A tryptophan on one of the target's helices is the most distinctive residue of this site, with its broad ring lying among charged and nonpolar neighbours. The target was the co-chaperone DjlA N-terminal domain-containing protein from a Flavobacteriales bacterium. Every structure here was computed, and every verdict on binding was drawn from those models without measurement.

Target sequence: MNTGTNERATDLTYEDRYRSLGYLFYSIAACDRSIIQAEIDALKEMTARHWLMEDRSYDELGIESARYIDIAFDHALEQRLSSKDAYARFVEDQLREPRRFDGWTKSLILRTAVEIAKASGSVNRAEAMRIGDLQKLLGLHHA

Starting minibinder, 63 residues: MTEREFFRIAYSVAAAFAEKYGLTAFEIHEAWELAEEKAAKGELNYESAEEIGREIVERLLQQ

The two are predicted to dock like this:
């Protein structure tokens, strides 16, 4: 009877939120050229060190919910999605559910995007512009 | 306090400063790096978490 949590029955979209993040992070990695291994490694490290530690839920198949970040990233890579198409998918999802991420999670999203962009040694203009757009989209305002 | 509590407080301060002063995602990222340095030194307290936001603003916006 007493669950001690405030989770909703509609949290079936929870893994969809992590899939949406996978497309976002793919779009950063693929922003203006081929994805390099350092960018993949940066995402996997952020997933393992932070995303999995922030959310300990599992889906009905026993998969850690945050693992869907990596699954969606790998899917986008396999499907050879363009950076713009992957970003558009994230934007559409965010505009549909603008409150799906709290402020802490939005901070972690931006941190993850920056780690991916810096993984090649320097941040190029396309990556910087995409991250600036992301910051505005999430409401972590930049004038 | 725990590391998680520390990082949540540091984030809240940095986010408030980012909104007030218009910090970019890269400037906010500096706050994460500083927070990790303080945590590695065992400085897990409210004063250290609040100082991070001010240090970032002072270092990046006072140029």
């Amino acid at each position: 009877m007493n669950t001690g949590t405030n989770e909703r029955a509609t949290d079936l979209t929870y893994e969809d939120r992590y899939r949406s993040l996978g497309y976002l992070f793919y779009s950063i990695a693929a922003c203006d050229r081929s994805i390099i291994q350092a960018e993949i490694d940066a995402l996997k490290e952020m997933t393992a060190r932070h995303w999995l530690m922030e959310d300990r839920s599992y889906d009905e198949l026993g998969i850690e919910s945050a693992r869907y970040i990596d699954i969606a990233f790998d899917h986008a890579l396999e499907q050879r999605l363009s950076s713009k198409d992957a970003y558009a998918r994230f934007v559409e999802d965010q505009l549909r559910e603008p409150r799906r991420f709290d402020g802490w999670t939005k901070s972690l999203i931006l941190r993850t995007a920056v780690e991916i962009a810096k993984a090649s040694g320097s941040v190029n203009r396309a990556e910087a512009m995409r991250i600036g757009d992301l910051q505005k989209l999430l409401g972590l305002h930049h004038a | 306090m725990t590391e998680r509590e520390f990082f949540r407080i540091a984030y809240s301060v940095a986010a408030a400063f980012a909104e007030k002063y218009g910090l970019t995602a890269f400037e906010i990222h500096e706050a994460w790096e500083l927070a990790e340095e303080k945590a590695a030194k065992g400085e897990l307290n409210y004063e250290s978490a609040e100082e991070i936001g001010r240090e970032i603003v002072e270092r990046l916006l006072q140029q």

In the starting model, the binder's first helix lay against the target's Glu54, Trp104 and Ser107. The following loop reached the target's Gln135, and the second helix covered a surface including Leu110, Arg111 and Val114. Each replacement was made on the best design so far and compared with it.

## Round 1: Glu19→Arg

Glu19→Arg left predicted affinity about the same and was not kept. This glutamate on the first helix only grazed the target's His141, and arginine merely brushed nearby Gly139, His142 and Ala143. The position was probably too peripheral for its charge to matter much.

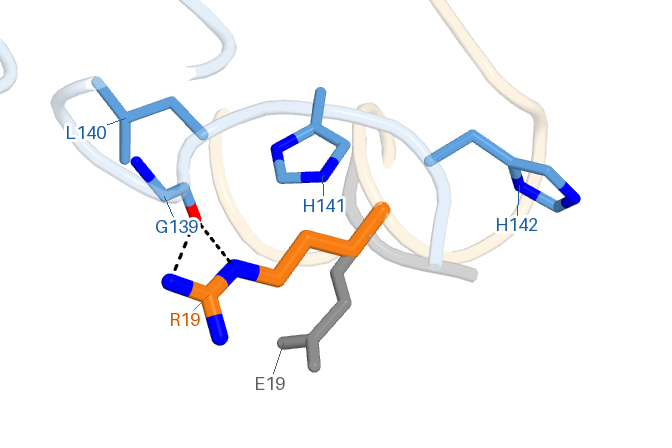
Glu19→Arg, with the old side chain in gray, the new one in orange and the target's Gly139, Leu140, His141 and His142 in blue. Each close-up shows one of several predicted models, with close polar atoms joined by dashes; the text counts only contacts that most of the models share.

## Round 2: Glu36→Asp

Glu36→Asp was predicted to boost binding and was carried forward. The shorter acid preserved the second helix's salt bridge to the target's Arg111. The binder's Phe7 gained packing against the target's His50, while its Tyr11 gained a backbone hydrogen bond to Ser107 and packing against Leu108. These gains may have outweighed the loss of packing on the target's Glu115 and of a salt bridge to its Lys118.

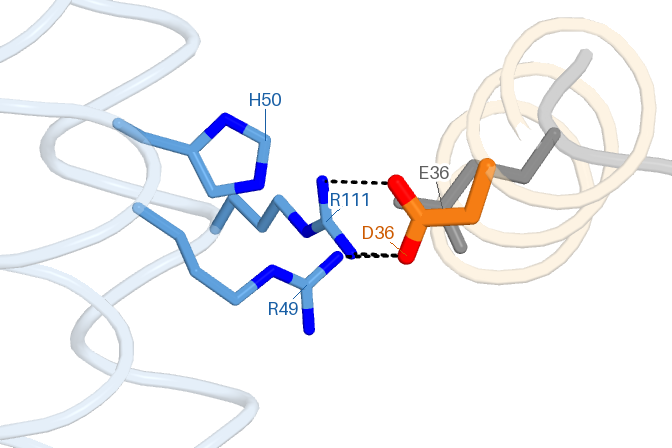
Glu36→Asp beside the target's Arg49, His50 and Arg111.

## Round 3: Phe7→Met

With Phe7→Met, the design was predicted to bind worse, so phenylalanine stayed. Its ring, on the first helix, had rested against the target's His50 and Met53. Methionine gave up that packing and only skimmed the target's Trp104 and Arg111, while the binder's Tyr11 also lost contacts. A flat, rigid ring probably suited this patch better than a flexible chain.

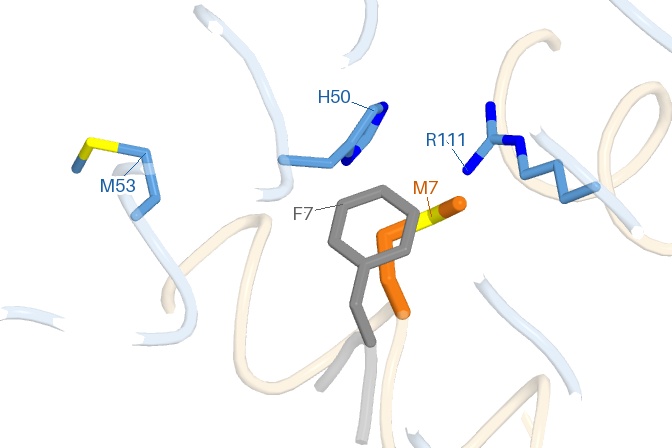
Phe7→Met with the target's His50, Met53 and Arg111.

## Round 4: Phe26→Asp

Predicted affinity was far lower after Phe26→Asp, which was discarded. This phenylalanine on the second helix had nestled among the target's Val114, Val123, Ala128 and Ile131. The variant could not be placed reliably on the target. A likely reason was the cost of stripping water from a carboxylate to press it against nonpolar side chains.

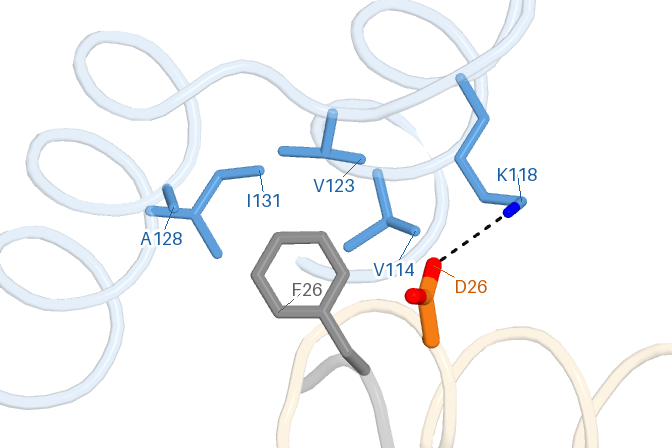
Phe26→Asp among the target's Val114, Lys118, Val123, Ala128 and Ile131.

## Round 5: Asp36→Asn

Asp36→Asn was expected to hurt binding greatly, and aspartate was retained. The salt bridge to the target's Arg111 gave way to glancing contact with Arg49 and Arg111, and the binder's Tyr11 and Trp32 lost contacts too. Because asparagine is nearly the size of aspartate but neutral, the comparison pointed to negative charge as the important property.

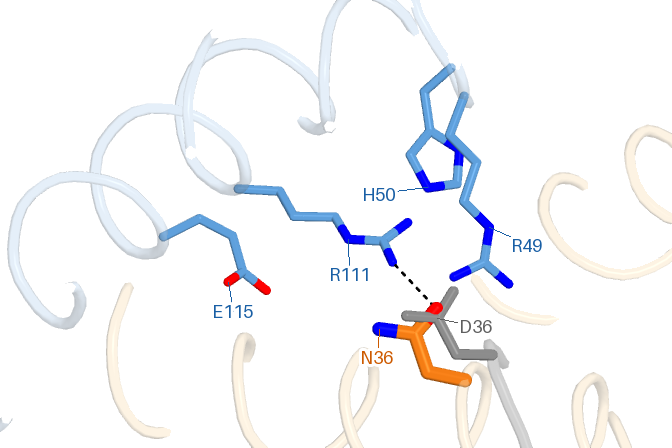
Asp36→Asn near the target's Arg49, His50, Arg111 and Glu115.

## Round 6: Ala25→Arg

Ala25→Arg was predicted to diminish binding sharply and was dropped. Early in the second helix, alanine had sat against the target's Leu110 while its backbone hydrogen-bonded to Gln135. No dependable bound arrangement emerged with arginine, whose long, charged side chain probably could not fit where the proteins approached so closely.

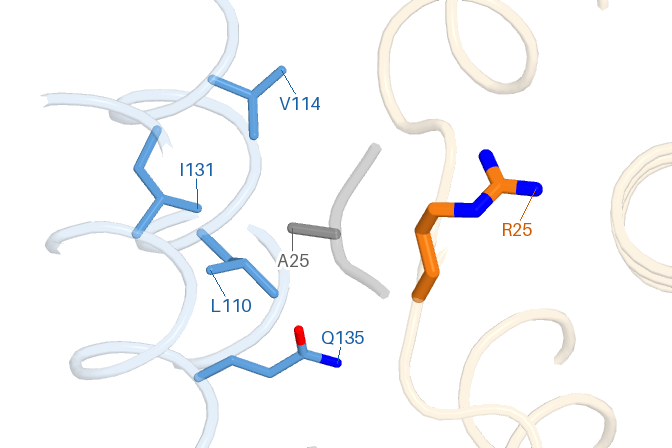
Ala25→Arg, laid onto the earlier design's pose, with the target's Leu110, Val114, Ile131 and Gln135.

## Round 7: Ala15→Met

Ala15→Met gave lower predicted affinity and was set aside. Alanine, on the first helix, had lightly touched the target's Ser107 and Leu140, whereas methionine packed against Leu140. Other contacts appeared as well, but the binder's Arg4 lost its hydrogen bond to the target's Glu54 backbone, and its Tyr11 lost the Ser107 backbone bond and Leu108 packing. The added bulk may have shifted the helix.

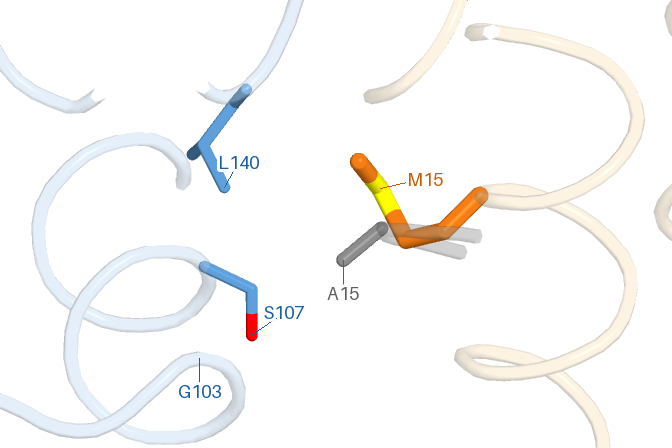
Ala15→Met beside the target's Gly103, Ser107 and Leu140.

## Round 8: Phe26→Tyr

The Phe26→Tyr variant was predicted to bind about equally well, so phenylalanine remained. Tyrosine lay against the same target residues, Val114, Val123, Ala128 and Ile131. The shared aromatic ring apparently did the work, and the extra hydroxyl was tolerated without evident benefit.

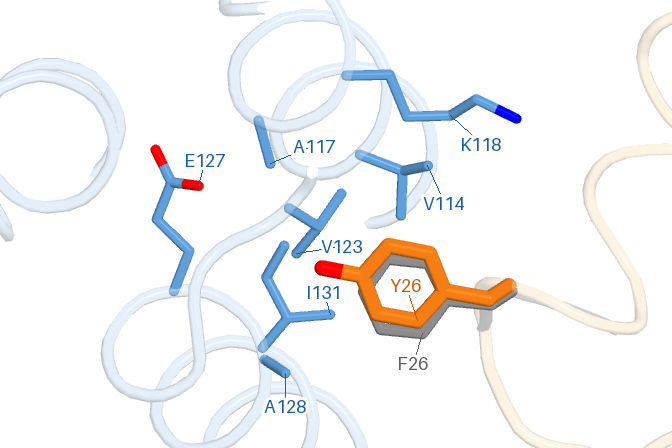
Phe26→Tyr amid target residues including Val114, Val123, Ala128 and Ile131.

## Round 9: Ser12→Asp

Ser12→Asp was expected to hurt binding and was not adopted. Serine, on the first helix, had just reached the target's Trp104, but aspartate made no consistent contact. The binder's neighbouring Tyr11 lost its backbone bond to the target's Ser107 and its packing on Leu108. A larger, charged group may have been awkward beside the tryptophan ring.

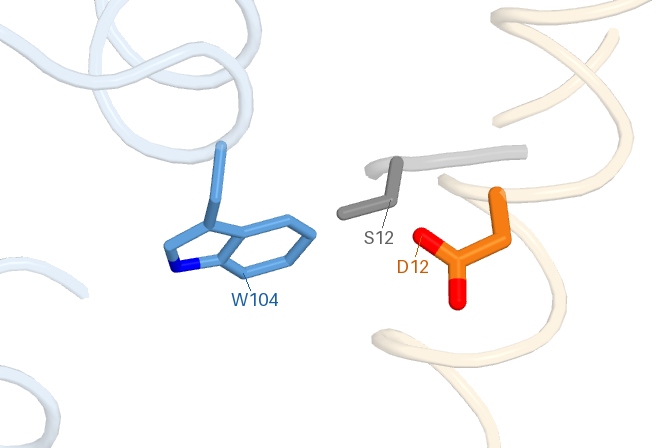
Ser12→Asp next to the target's Trp104.

## Round 10: Phe26→Gly

After Phe26→Gly, the design was predicted to bind far worse, and the replacement was rejected. Glycine offered no side chain to the patch formed by the target's Val114, Val123, Ala128 and Ile131, and the binder's placement became uncertain. Lost packing was the likely cause, though glycine's flexibility could also have weakened the helix.

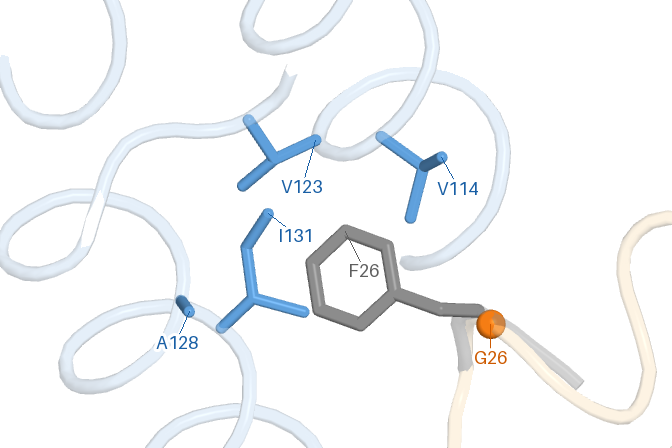
Phe26→Gly facing the target's Val114, Val123, Ala128 and Ile131.

## Round 11: Leu23→Gly

Leu23→Gly brought much lower predicted affinity, so leucine stayed. This loop residue had hydrogen-bonded to the target's Gln135 through its backbone. Glycine could in principle do the same, yet the variant gave no trustworthy complex. The contacts did not explain this, although leucine may have helped hold the loop in shape.

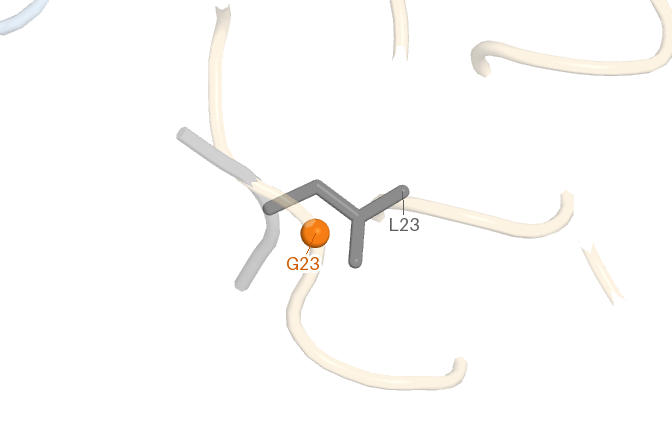
Leu23→Gly, with no target residue near enough to be drawn.

## Round 12: Trp32→Arg

Trp32→Arg was predicted to diminish binding severely and went no further. Tryptophan, on the second helix, had spread across the target's Leu110, Arg111 and Val114. With arginine, the binder's position was unresolved. Removing a broad nonpolar surface and bringing positive charge toward the target's Arg111 could both have contributed.

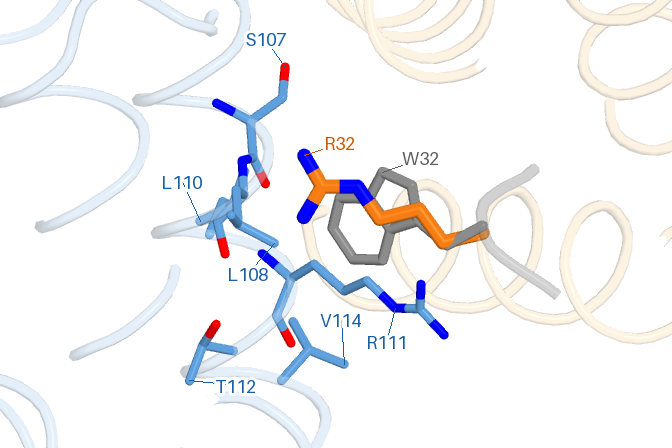
Trp32→Arg, overlaid on the earlier design's pose, with target residues including Leu110, Arg111 and Val114.

## Round 13: Tyr11→Arg

Predicted affinity was much lower with Tyr11→Arg, and tyrosine was kept. From the first helix, it had packed against the target's Trp104, Ser107 and Leu108, with a backbone hydrogen bond to Ser107 and a further hydrogen bond to Arg111. The variant found no convincing fit. Arginine can donate hydrogen bonds, but presumably could not replace the ring's packing.

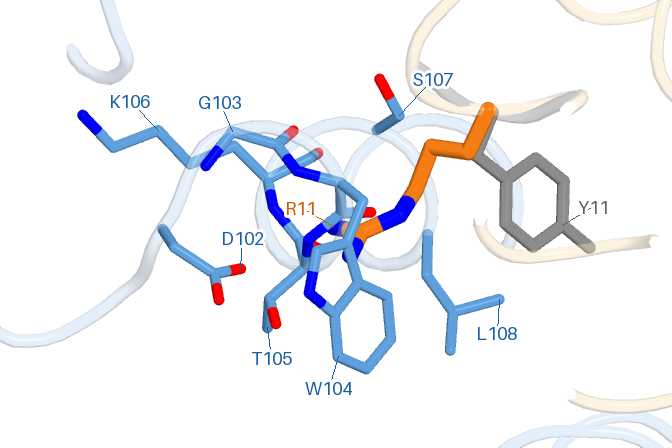
Tyr11→Arg, placed in the earlier design's pose, with target residues including Trp104, Ser107 and Leu108.

## Round 14: Glu19→Pro

Glu19→Pro was expected to hurt binding badly and was discarded. Glutamate had only brushed the target's His141 and His142, and proline made no lasting contact. Farther along the helix, however, the binder's Arg4 and Tyr11 lost hydrogen bonds to the target's Glu54 and Ser107, respectively. Proline lacks the amide hydrogen used in helical bonding, so it may have distorted the helix.

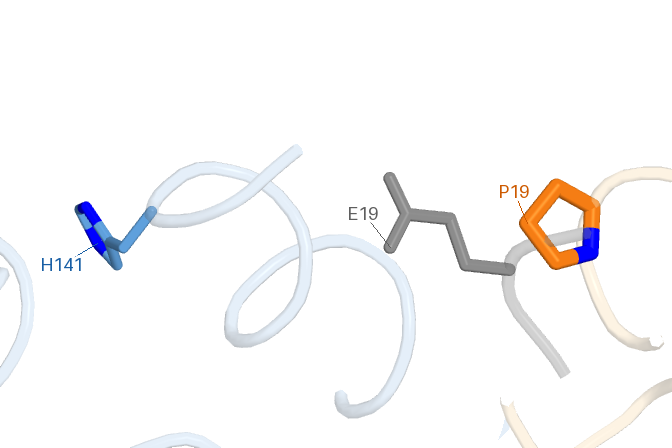
Glu19→Pro near the target's His141.

## Round 15: Phe7→Trp

The Phe7→Trp variant was predicted to bind better and became the best design so far. Tryptophan preserved the packing against the target's His50 and Met53, and the binder's Glu19 now settled against the target's Leu140. The larger ring system probably covered the same patch more fully, consistent with the aromatic preference suggested by the methionine replacement.

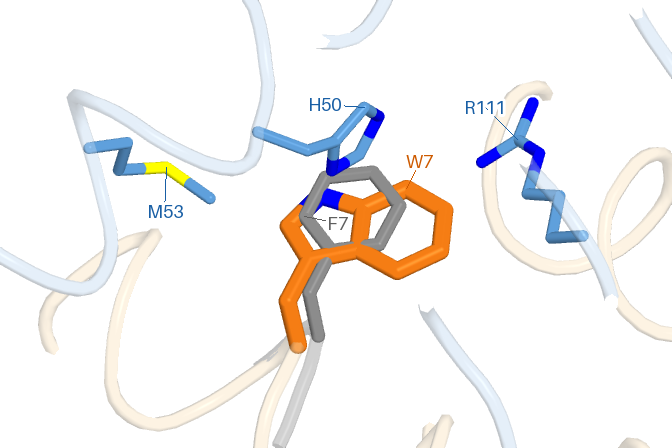
Phe7→Trp with the target's His50, Met53 and Arg111.

## Round 16: Ser12→Arg

Ser12→Arg was predicted to diminish binding and was not kept. Arginine packed against the target's Trp104, which serine had scarcely touched, but the binder's His29 lost a hydrogen bond to the target's Lys118. Since side chains of either charge had fared worse, the position seemed to prefer something small and neutral.

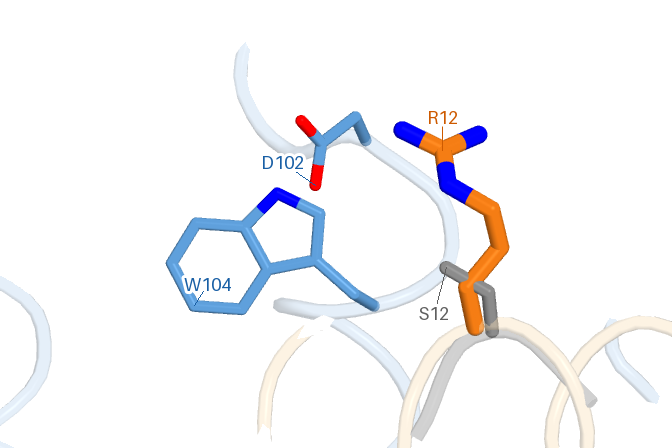
Ser12→Arg beside the target's Asp102 and Trp104.

## Round 17: Arg4→Tyr

With Arg4→Tyr, predicted affinity was far lower, so arginine remained. Near the start of the first helix, it had lain against the target's Met53 and Glu54, forming both a salt bridge with Glu54 and a hydrogen bond to its backbone. Tyrosine only skimmed this surface. Other losses included the salt bridge from the binder's Arg8 to Glu54, suggesting that charge pairing had anchored this end of the helix.

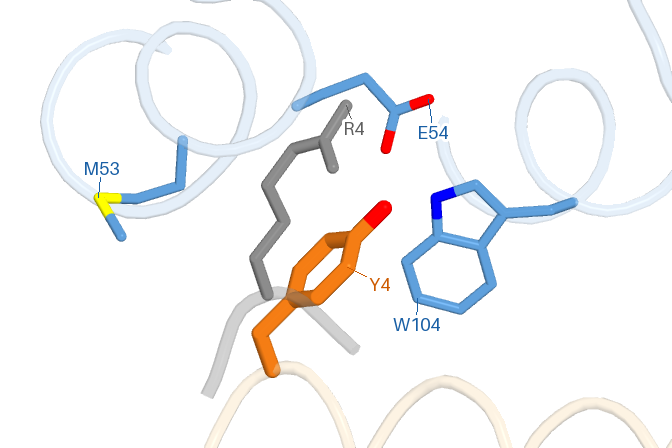
Arg4→Tyr near the target's Met53, Glu54 and Trp104.

## Round 18: Ala18→Gln

Ala18→Gln was expected to help binding and was adopted. Alanine, late in the first helix, had made only faint contact with the target's Gln135, Leu140 and His142. Glutamine hydrogen-bonded to Gln135, and the binder's Glu33 regained its salt bridge with the target's Lys118. The longer side chain apparently brought an amide within reach of a polar partner.

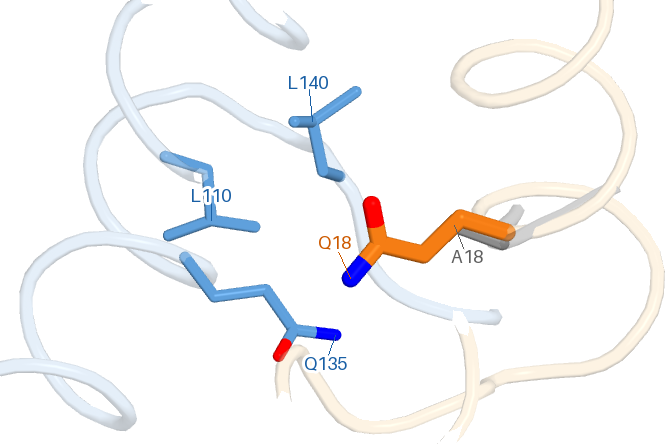
Ala18→Gln with the target's Leu110, Gln135 and Leu140.

## What the target wants from a binder

The best design overall carried Phe7→Trp + Ala18→Gln + Glu36→Asp. It was predicted to bind far better than the starting design, and its interface was modelled with confidence.

Final sequence: MTEREFWRIAYSVAAAFQEKYGLTAFEIHEAWELADEKAAKGELNYESAEEIGREIVERLLQQ

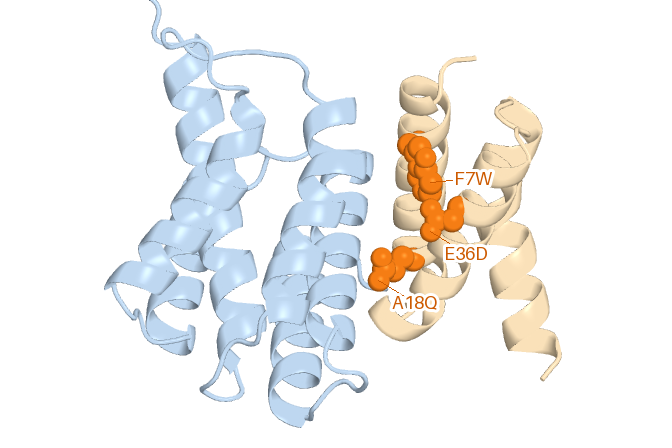
The whole final complex, with the target in pale blue, the binder in pale orange and the side chains from Phe7→Trp + Ala18→Gln + Glu36→Asp as orange spheres.

The predictions favored aromatic side chains on both contacting helices. These were tryptophan at binder position 7 against the target's His50 and Met53, tyrosine at 11 against Trp104, Ser107 and Leu108, phenylalanine or tyrosine at 26 against the nonpolar patch around Val123 and Ile131, and tryptophan at 32 across Leu110, Arg111 and Val114.

Around these rings, they favored complementary charges, with arginine at binder position 4 beside the target's Glu54 and aspartate at 36, which in the final model bridged to both Arg49 and Arg111. The target's Gln135 was best met by glutamine at 18, together with backbone hydrogen bonds from the binder's Leu23 and Ala25.

The predictions argued against removing the rings or those charges, and against replacing the binder's small Ser12, Ala15 and Ala25 with bulky or charged residues. They also disfavored proline at 19 and glycine at 23, where the binder's own shape probably mattered more than side-chain contact with the target.